# Changing a minibinder against the CdiA tRNA nuclease domain

A phenylalanine on a strand of the target is the landmark of this site, with alanine, glutamate and arginine side chains from the binder's first helix gathered around it. The target is a tRNA nuclease CdiA C-terminal domain-containing protein, or possibly one domain of it, and the binder is a 73-residue minibinder with two helices joined by a long loop. Every structure and binding outcome described here comes from computational prediction, not from measurement.

Target sequence: MAKASGNTRNYRGNAKVMATRRSEFGSLMARGDYDVARSFFDPSGGFVATHVHHNYITNTTEDKSDIAVSVLASKGYKVYLDDERSMRLGESMPDGRVYTAVMDIKTINTAGSSTIKAAIEGAASQGATTAILYQNTKSMTRAYVESQIAQFKEKSPAYARNKINRVIVVGLSGRVHVHNI

Starting binder sequence: MIRRLIRIVIRIADILADEEGRLRWEHYRRYWDSDDDPRGLEMTPELRRRMEIIQRRKRFLRRILERLRELER

A model of the two together, with the target as the first chain:
């Protein structure tokens, strides 16, 4: 049975890719600026590499960022959690990267009239080109998400529309759906 | 010599990173195709406890790495 949206990247049976992924992760852990305690490698060939200065508050009712990155890693994604609390200029920082793309993670707790549109705009203002949205409510249906992305494309300010080129939705069932913009 | 010790500790931490990844994957894959479970991707208390054991070991290795890197400087 084919999976909806088709964005699963499971390299488990590909020895060459898996060896490359393990070597890549090991090199990151050897650098000294990644935190071995908050990093892990998934059987799919995905991983989460967490910077030693990543200031990451997780496991609250309203913030499920750790679940979101874990699901992405389980789907073969390379996830990097960067230093969010840099003192440079006092500006907010994006959460990190998926592969080479700067990303920010937003947990969606309600299905308001512009909630996802606003979340995508917020990710853009933090410098991201990819918005990662974790579905933390059943009210965030596929139709609702599609409607909100359409609203973003039509009505959001140019700064956001010119910055964000991808929205990745992590669903309650662990499905990952990619919307290229 | 210190660099060799650092490499050994990193290898051990990588084994634990693999163990953590396997535990997380086993949990999340059971929800892979289910749209109806309202508890979603929450870990069970047993899985959370097993994860904590691994994470405590990794935090210990992190402390060792920090000390070894200080001695290397």

Helix 1 of the binder runs from the target's M29 and A30, past the landmark F40, to S70 and V71. Along the way, binder A17 packs against target F25 and F40 and forms a backbone hydrogen bond with F41. The binder's loop reaches target I67 and the stretch from S173 to R175, while helix 2 lies along the target loop from D35 to S39.

Each trial is made from the baseline, meaning the best design so far, and is compared with it.

## Trial 1: G21W

With G21W in helix 1, the design is predicted to bind far more weakly. Binder G21 lies just within reach of target F40, F41, D42 and P43, whereas the tryptophan variant cannot be placed on the target with confidence.

Glycine has no side chain, so it lets a helix approach another surface very closely. The likely explanation is that an indole ring has no room here: a residue with little contact does not necessarily sit beside an empty pocket. The starting design remains the baseline.

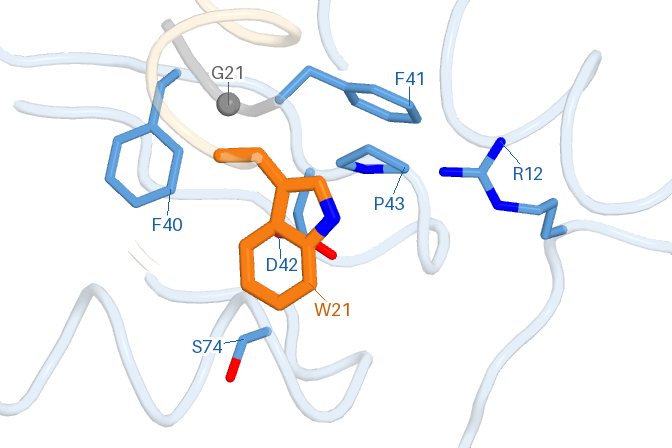
G21W near target F40, F41, D42 and P43, with the old side chain in gray, the new one in orange and target residues in blue. In every panel, a dashed line is a polar contact in that particular model; only those that persist from model to model count as bonds in the text.

## Trial 2: E20T

E20T, also in helix 1, gives a design expected to bind much more weakly. Binder E20 rests against target F40, and with threonine there the prediction settles on no reliable arrangement.

Although glutamate is charged at its tip, its methylene groups can pack against an aromatic ring. Threonine is shorter, branches next to the backbone and is less favorable in a helix, so it may both lose that packing and strain the helix. E20 stays.

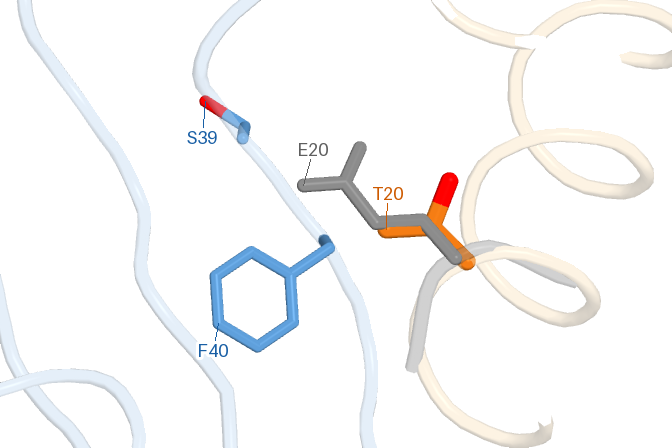
E20T beside target S39 and F40.

## Trial 3: I10V+P38A

The pair I10V+P38A is predicted to bind more tightly. In helix 1, binder V10 meets the same target residues as isoleucine, M29 and A30, keeping a hydrophobic contact with one carbon fewer. In the binder's loop, P38 has no consistent partner, while A38 just grazes target L172.

These small differences do not clearly explain the gain. Valine may fit more comfortably, or removing proline may let the loop relax, but neither change is tested alone. Both enter the baseline.

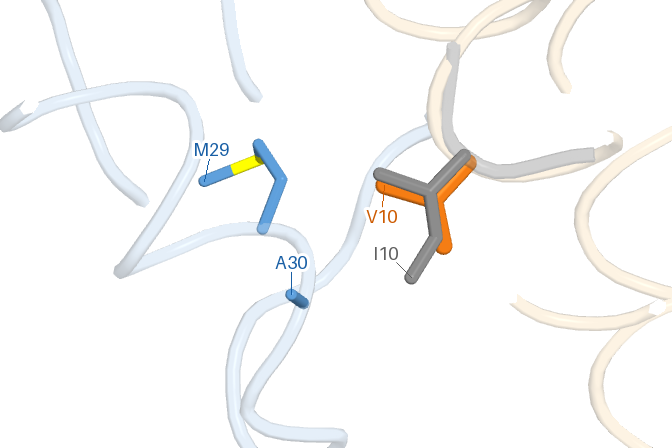
I10V next to target M29 and A30.

## Trial 4: D18Q+G21Y+L41M+R62Y

The design carrying D18Q+G21Y+L41M+R62Y is predicted to bind far more weakly. In the baseline, binder D18 forms a salt bridge with target R22, and binder R62 in helix 2 forms another with target D35. Binder L41, in the loop, sits among target I67, Y134, L172 and G174. The variant yields no trustworthy complex from which to read new contacts.

Glutamine and tyrosine remove the charges that those salt bridges need. The tyrosine at position 21 also puts a ring where tryptophan was poorly tolerated, which could be enough to explain the loss. None of the changes is kept.

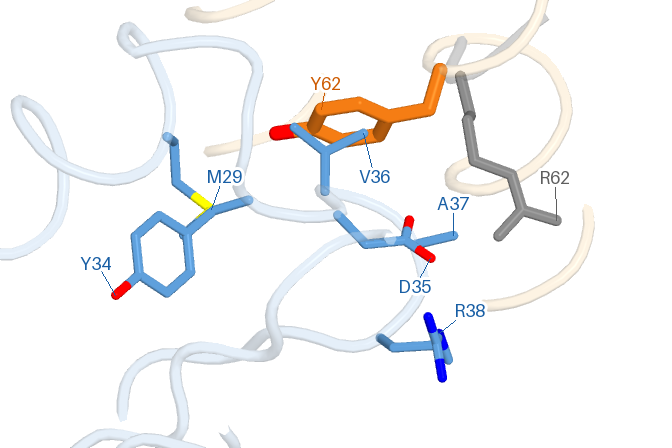
R62Y near target D35, A37 and R38, with the variant laid onto the earlier design's pose.

## Trial 5: D18A+D37G+Q55I+K58P

D18A+D37G+Q55I+K58P leaves the design binding much more weakly in the prediction. In the baseline, K58 of helix 2 hydrogen-bonds to the backbone of target V36, A37 and S39. Binder D37 and Q55 only brush target S173 and A37, respectively. Where the variant would sit is uncertain.

Lysine's amino group suits exposed backbone carbonyls, whereas proline cannot donate such bonds and tends to kink a helix. Alanine at position 18 also gives up the pairing with target R22. Either could matter, and the baseline stays as it is.

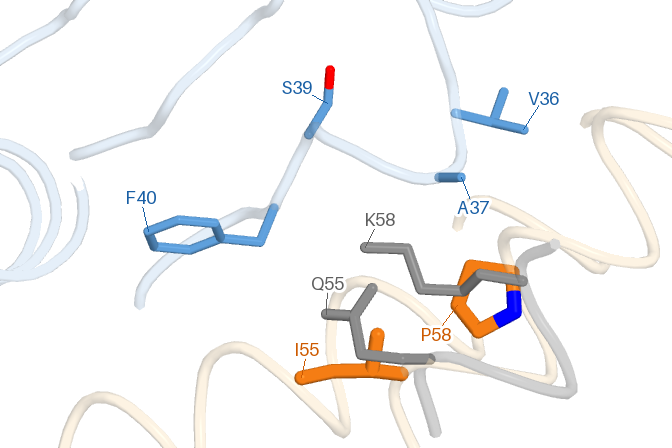
K58P and Q55I beside target V36, A37, S39 and F40, with the variant superimposed on the earlier design's pose.

## Trial 6: R24E+Y31Q

After R24E+Y31Q, both in helix 1, the binder is expected to bind far more weakly. Binder R24 lies against target F40, forms a salt bridge with D66 and hydrogen-bonds to S70, while binder Y31 makes only marginal contact with target S173. No dependable binding mode emerges for the variant.

Arginine suits this spot because it combines a long stem with a positive, hydrogen-donating tip. Glutamate would bring a negative charge toward target D66, making R24E the more plausible cause, although it is not isolated. Both changes are dropped.

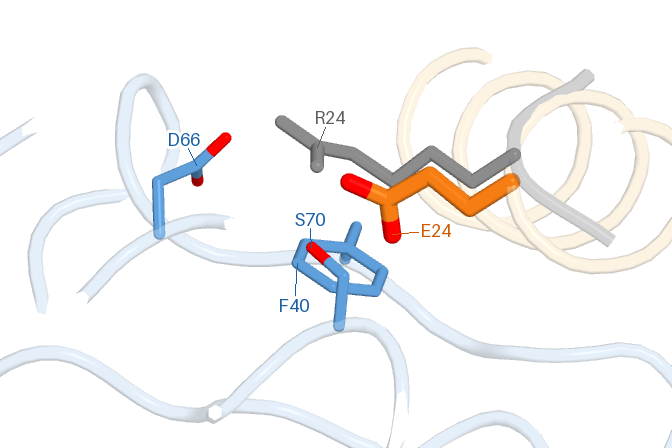
R24E with target F40, D66 and S70, the variant being laid onto the earlier design's pose.

## Trial 7: A13F+D18A+E20Q+D35E

The combination A13F+D18A+E20Q+D35E is predicted to bind much more weakly. Along the baseline's helix 1, A13 touches target V36, D18 pairs with target R22, and E20 leans on target F40. Binder D35, in the loop, scarcely reaches target R175. The variant's placement is too uncertain to assign contacts.

Phenylalanine may crowd a space that fits alanine, and D18A removes a salt bridge. Every variant so far that replaces D18 fares badly, but each has other suspect changes, so its own importance is unresolved. The baseline is unchanged.

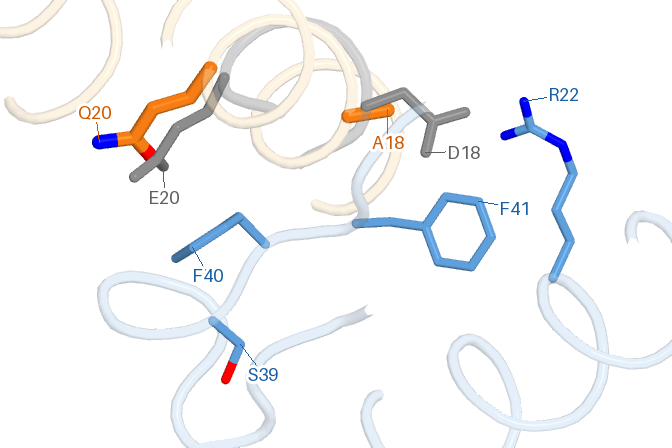
E20Q and D18A near target R22, S39, F40 and F41, with the variant placed in the earlier design's pose.

## Trial 8: R22Y

R22Y in the binder's helix 1 is predicted to bind about as tightly as the baseline. Arginine and tyrosine both pack against target P43. Elsewhere, binder E42 regains a salt bridge with target K64 that the starting design also has.

A proline ring can rest against either an aliphatic stem or an aromatic face, which may be why the two side chains serve equally well. With no clear gain, the change is not carried forward.

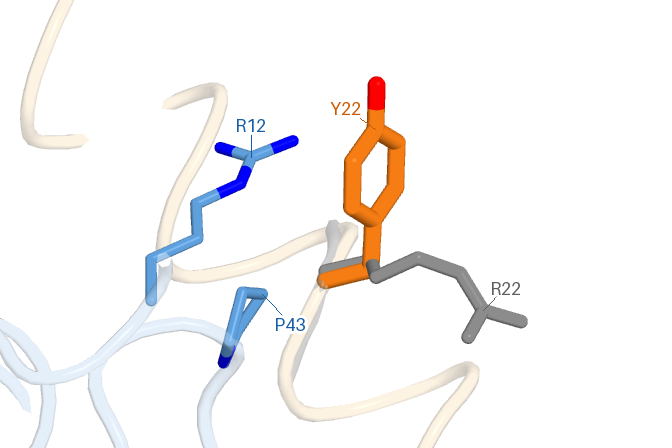
R22Y alongside target R12 and P43.

## Trial 9: R24Y+Q55E

With R24Y+Q55E, the design is computed to bind far more weakly. The changes replace binder R24, the partner of target F40, D66 and S70, and binder Q55, at the fringe of target A37. The variant finds no convincing position on the target.

Tyrosine could in principle pack against a phenylalanine, but it cannot form a salt bridge with aspartate. Together with trial 6, this suggests that position 24 needs arginine's reach and positive charge, though both trials include a second change. Neither change is kept.

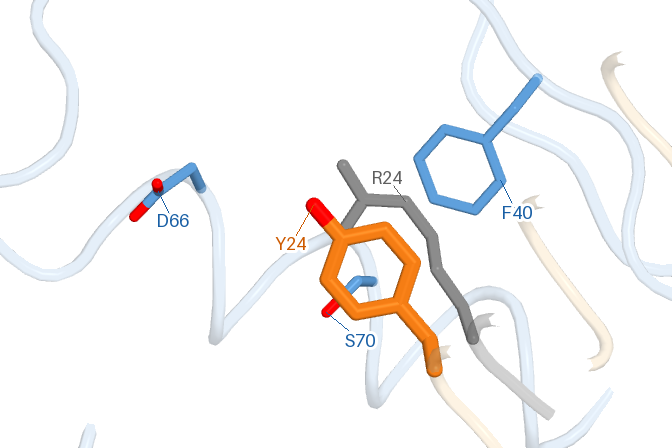
R24Y among target F40, D66 and S70.

## Trial 10: Y31S+W32N+D37T+R62V

The variant Y31S+W32N+D37T+R62V is expected to bind much more weakly. In the baseline, W32 at the start of the loop covers target S74 and K75, while Y31 and D37 lightly touch target S173. Binder R62 packs against target D35 and A37 and pairs with the aspartate, despite the positive target R38 nearby. The new side chains have no reliably modelled contacts.

Asparagine offers much less surface than tryptophan, and valine has neither the length nor the charge of arginine. Several losses may therefore add up. The baseline stands.

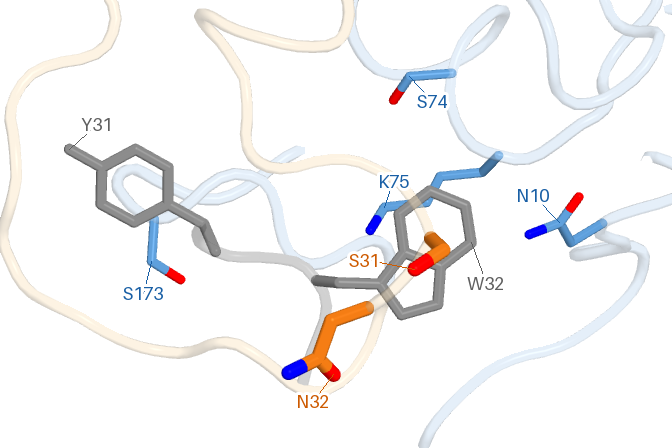
W32N and Y31S near target N10, S74, K75 and S173.

## Trial 11: E20Y

E20Y in helix 1 is predicted to bind far more weakly. Glutamate's packing against target F40 gives way to a complex with no well-defined arrangement.

An aromatic residue on the target does not always welcome an aromatic partner. Since both the smaller threonine and the larger tyrosine fare badly, size alone is an unlikely explanation. The position may need glutamate's slender, flexible shape, its charge, or both, although no salt bridge is seen. E20 is retained.

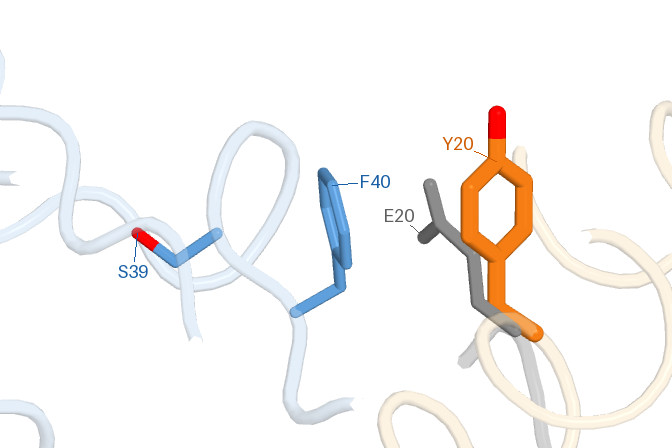
E20Y beside target S39 and F40.

## Trial 12: Y28R

Y28R, late in helix 1, makes the design bind more weakly in the prediction. Binder Y28 packs against target S70, whereas arginine shifts the contact to V71.

The position still reaches the target helix, and the loss is milder than those at positions 20 and 21. A flat, rigid ring probably covers this uncharged patch better than a flexible, charged chain does. The baseline keeps Y28.

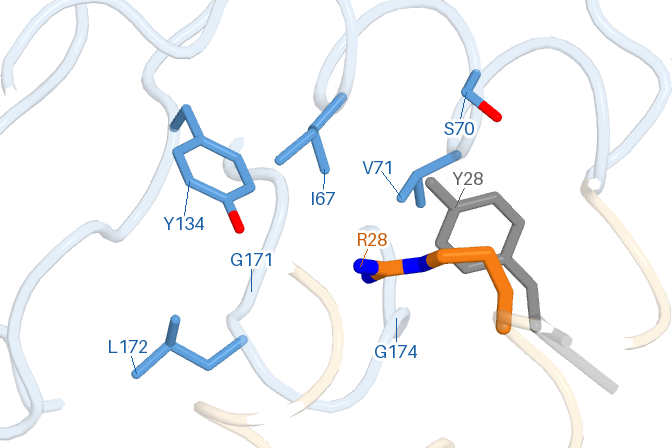
Y28R with target I67, S70, V71 and Y134.

## Trial 13: W25Y

With W25Y in helix 1, the design is predicted to bind more tightly. Binder W25 lies against target R12, D42 and P43. Tyrosine keeps D42 and P43, leaves R12 and picks up S74.

This single change can take the credit. A smaller ring with a polar hydroxyl may fit better among the aspartate, proline and serine than the bulky indole does. Y25 joins the baseline.

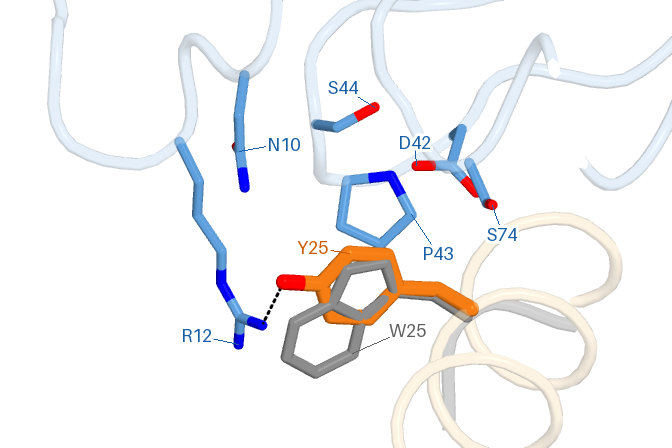
W25Y surrounded by target R12, D42, P43 and S74.

## Trial 14: D14L+Y25H+D37Y+M43F

The design with D14L+Y25H+D37Y+M43F is expected to bind more tightly. In helix 1, D14 only skims target F25, G26 and M29, while leucine packs against them, matching a nonpolar side chain to a nonpolar patch. Binder H25 gives up tyrosine's contact with target S74, but stays against D42 and P43 and adds a hydrogen bond to D42.

In the loop, binder D37 hardly reaches target K138, whereas Y37 lies on L172 and S173. Neither methionine nor phenylalanine at binder position 43 has a persistent target contact. Elsewhere, binder E42 gains a hydrogen bond to target N59.

Better packing and new hydrogen bonds plausibly contribute, but their shares cannot be separated. All four changes pass into the baseline.

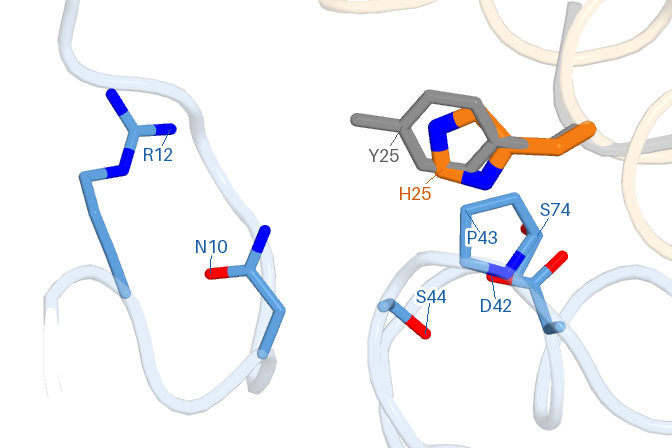
Y25H near target D42, P43, S44 and S74.

## Trial 15: R39N

R39N leaves predicted binding essentially unchanged. Neither arginine nor asparagine at this position in the binder's loop makes lasting contact with the target, which probably explains why losing a charge matters so little. The baseline retains R39.

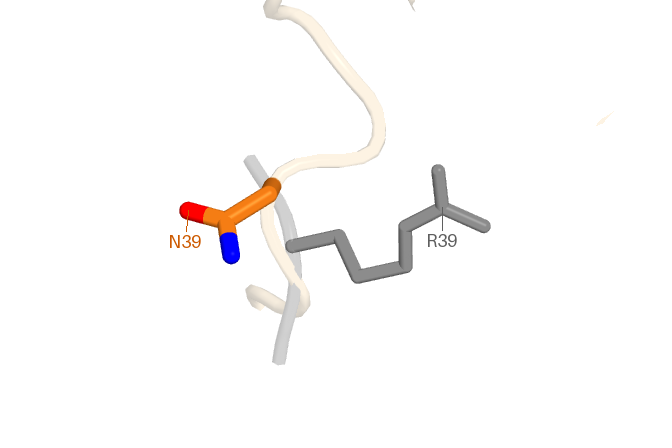
R39N, with no target residue close enough to be drawn.

## Trial 16: L41P

The L41P variant is predicted to bind about as tightly as the baseline. In the binder's loop, leucine contacts target I67, Y134, L172 and G174, and proline keeps only I67. Meanwhile binder W32 gains contact with target V71 and S173, and binder Y28 loses V71.

The loop seems able to rearrange, with tryptophan perhaps making up for the lost packing. A well-connected residue can thus be replaceable. L41 stays, since proline brings no clear benefit.

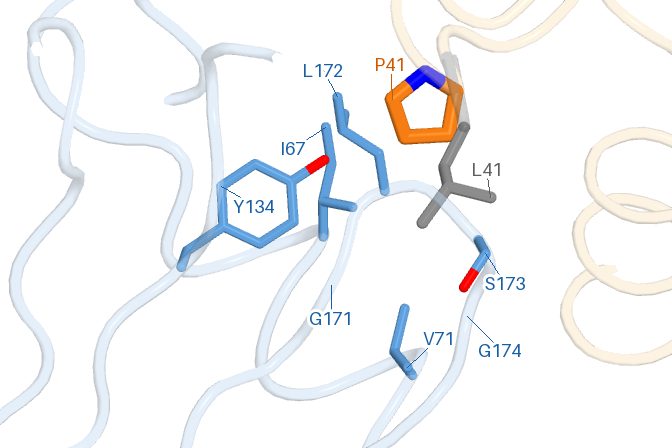
L41P among target I67, Y134, L172 and G174.

## Trial 17: H25Y+L41P+E42R+R69K

With H25Y+L41P+E42R+R69K, the design is predicted to bind far more weakly. Binder Y25 keeps target P43 but loses histidine's packing and hydrogen bond with D42. Binder R42 has no stable partner, where glutamate engaged target N59 and K64. Binder P41 again holds only target I67. In helix 2, K69 preserves arginine's hydrogen bond to the backbone of target A30 but loses G32. Binder V10 and Y28 also lose target M29 and V71, respectively, while W32 gains target S173.

L41P alone was neutral and Y25 served in an earlier baseline, so the charge reversal beside target K64 is a reasonable suspect. However, regaining that salt bridge brought no clear benefit in trial 8, and the loss may come from the combination. None of these changes is kept.

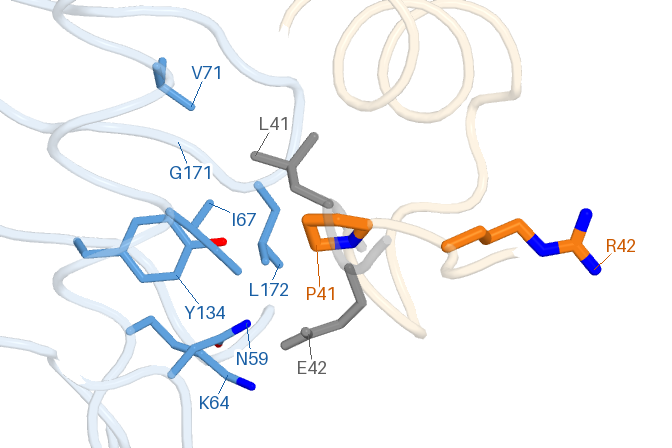
L41P and E42R near target N59, K64, I67 and Y134.

## The resulting design

The best design overall is the baseline from trial 14. It differs from the start by I10V+D14L+W25H+D37Y+P38A+M43F and is predicted to bind far more tightly, with a confidently modelled interface.

Final binder sequence: MIRRLIRIVVRIALILADEEGRLRHEHYRRYWDSDDYARGLEFTPELRRRMEIIQRRKRFLRRILERLRELER

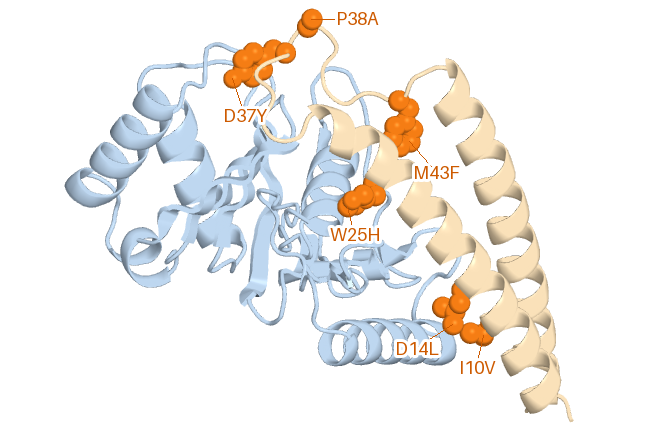
The whole final complex, with the target in pale blue, the binder in pale orange and the side chains that differ from the start as orange spheres.

## What this target wants from a binder

The predictions favor a helix lying close against target F40 through P43. The clearest evidence supports glycine at binder position 21 and glutamate at 20, with A17 supplying a backbone hydrogen bond nearby. Position 25 prefers a ring smaller than tryptophan, with histidine able to bond to target D42. Position 28 prefers tyrosine to arginine, while position 22 accepts either.

With less certainty, because the changes came in groups, the predictions favor aliphatic residues at binder positions 10 and 14, facing target M29, and aromatic residues at 32 and 37. They also favor complementary charges: binder D18, R24, E42 and R62 opposite target R22, D66, K64 and D35, respectively. Binder K58 and R69 add hydrogen bonds to the target backbone. The loop is more forgiving at positions 39 and 41.

The predictions argue against bulky rings at binder position 21 and against threonine or tyrosine at 20. Removing or reversing the paired charges, or putting proline into helix 2, appears only in designs predicted to bind far more weakly, so these changes are also best avoided.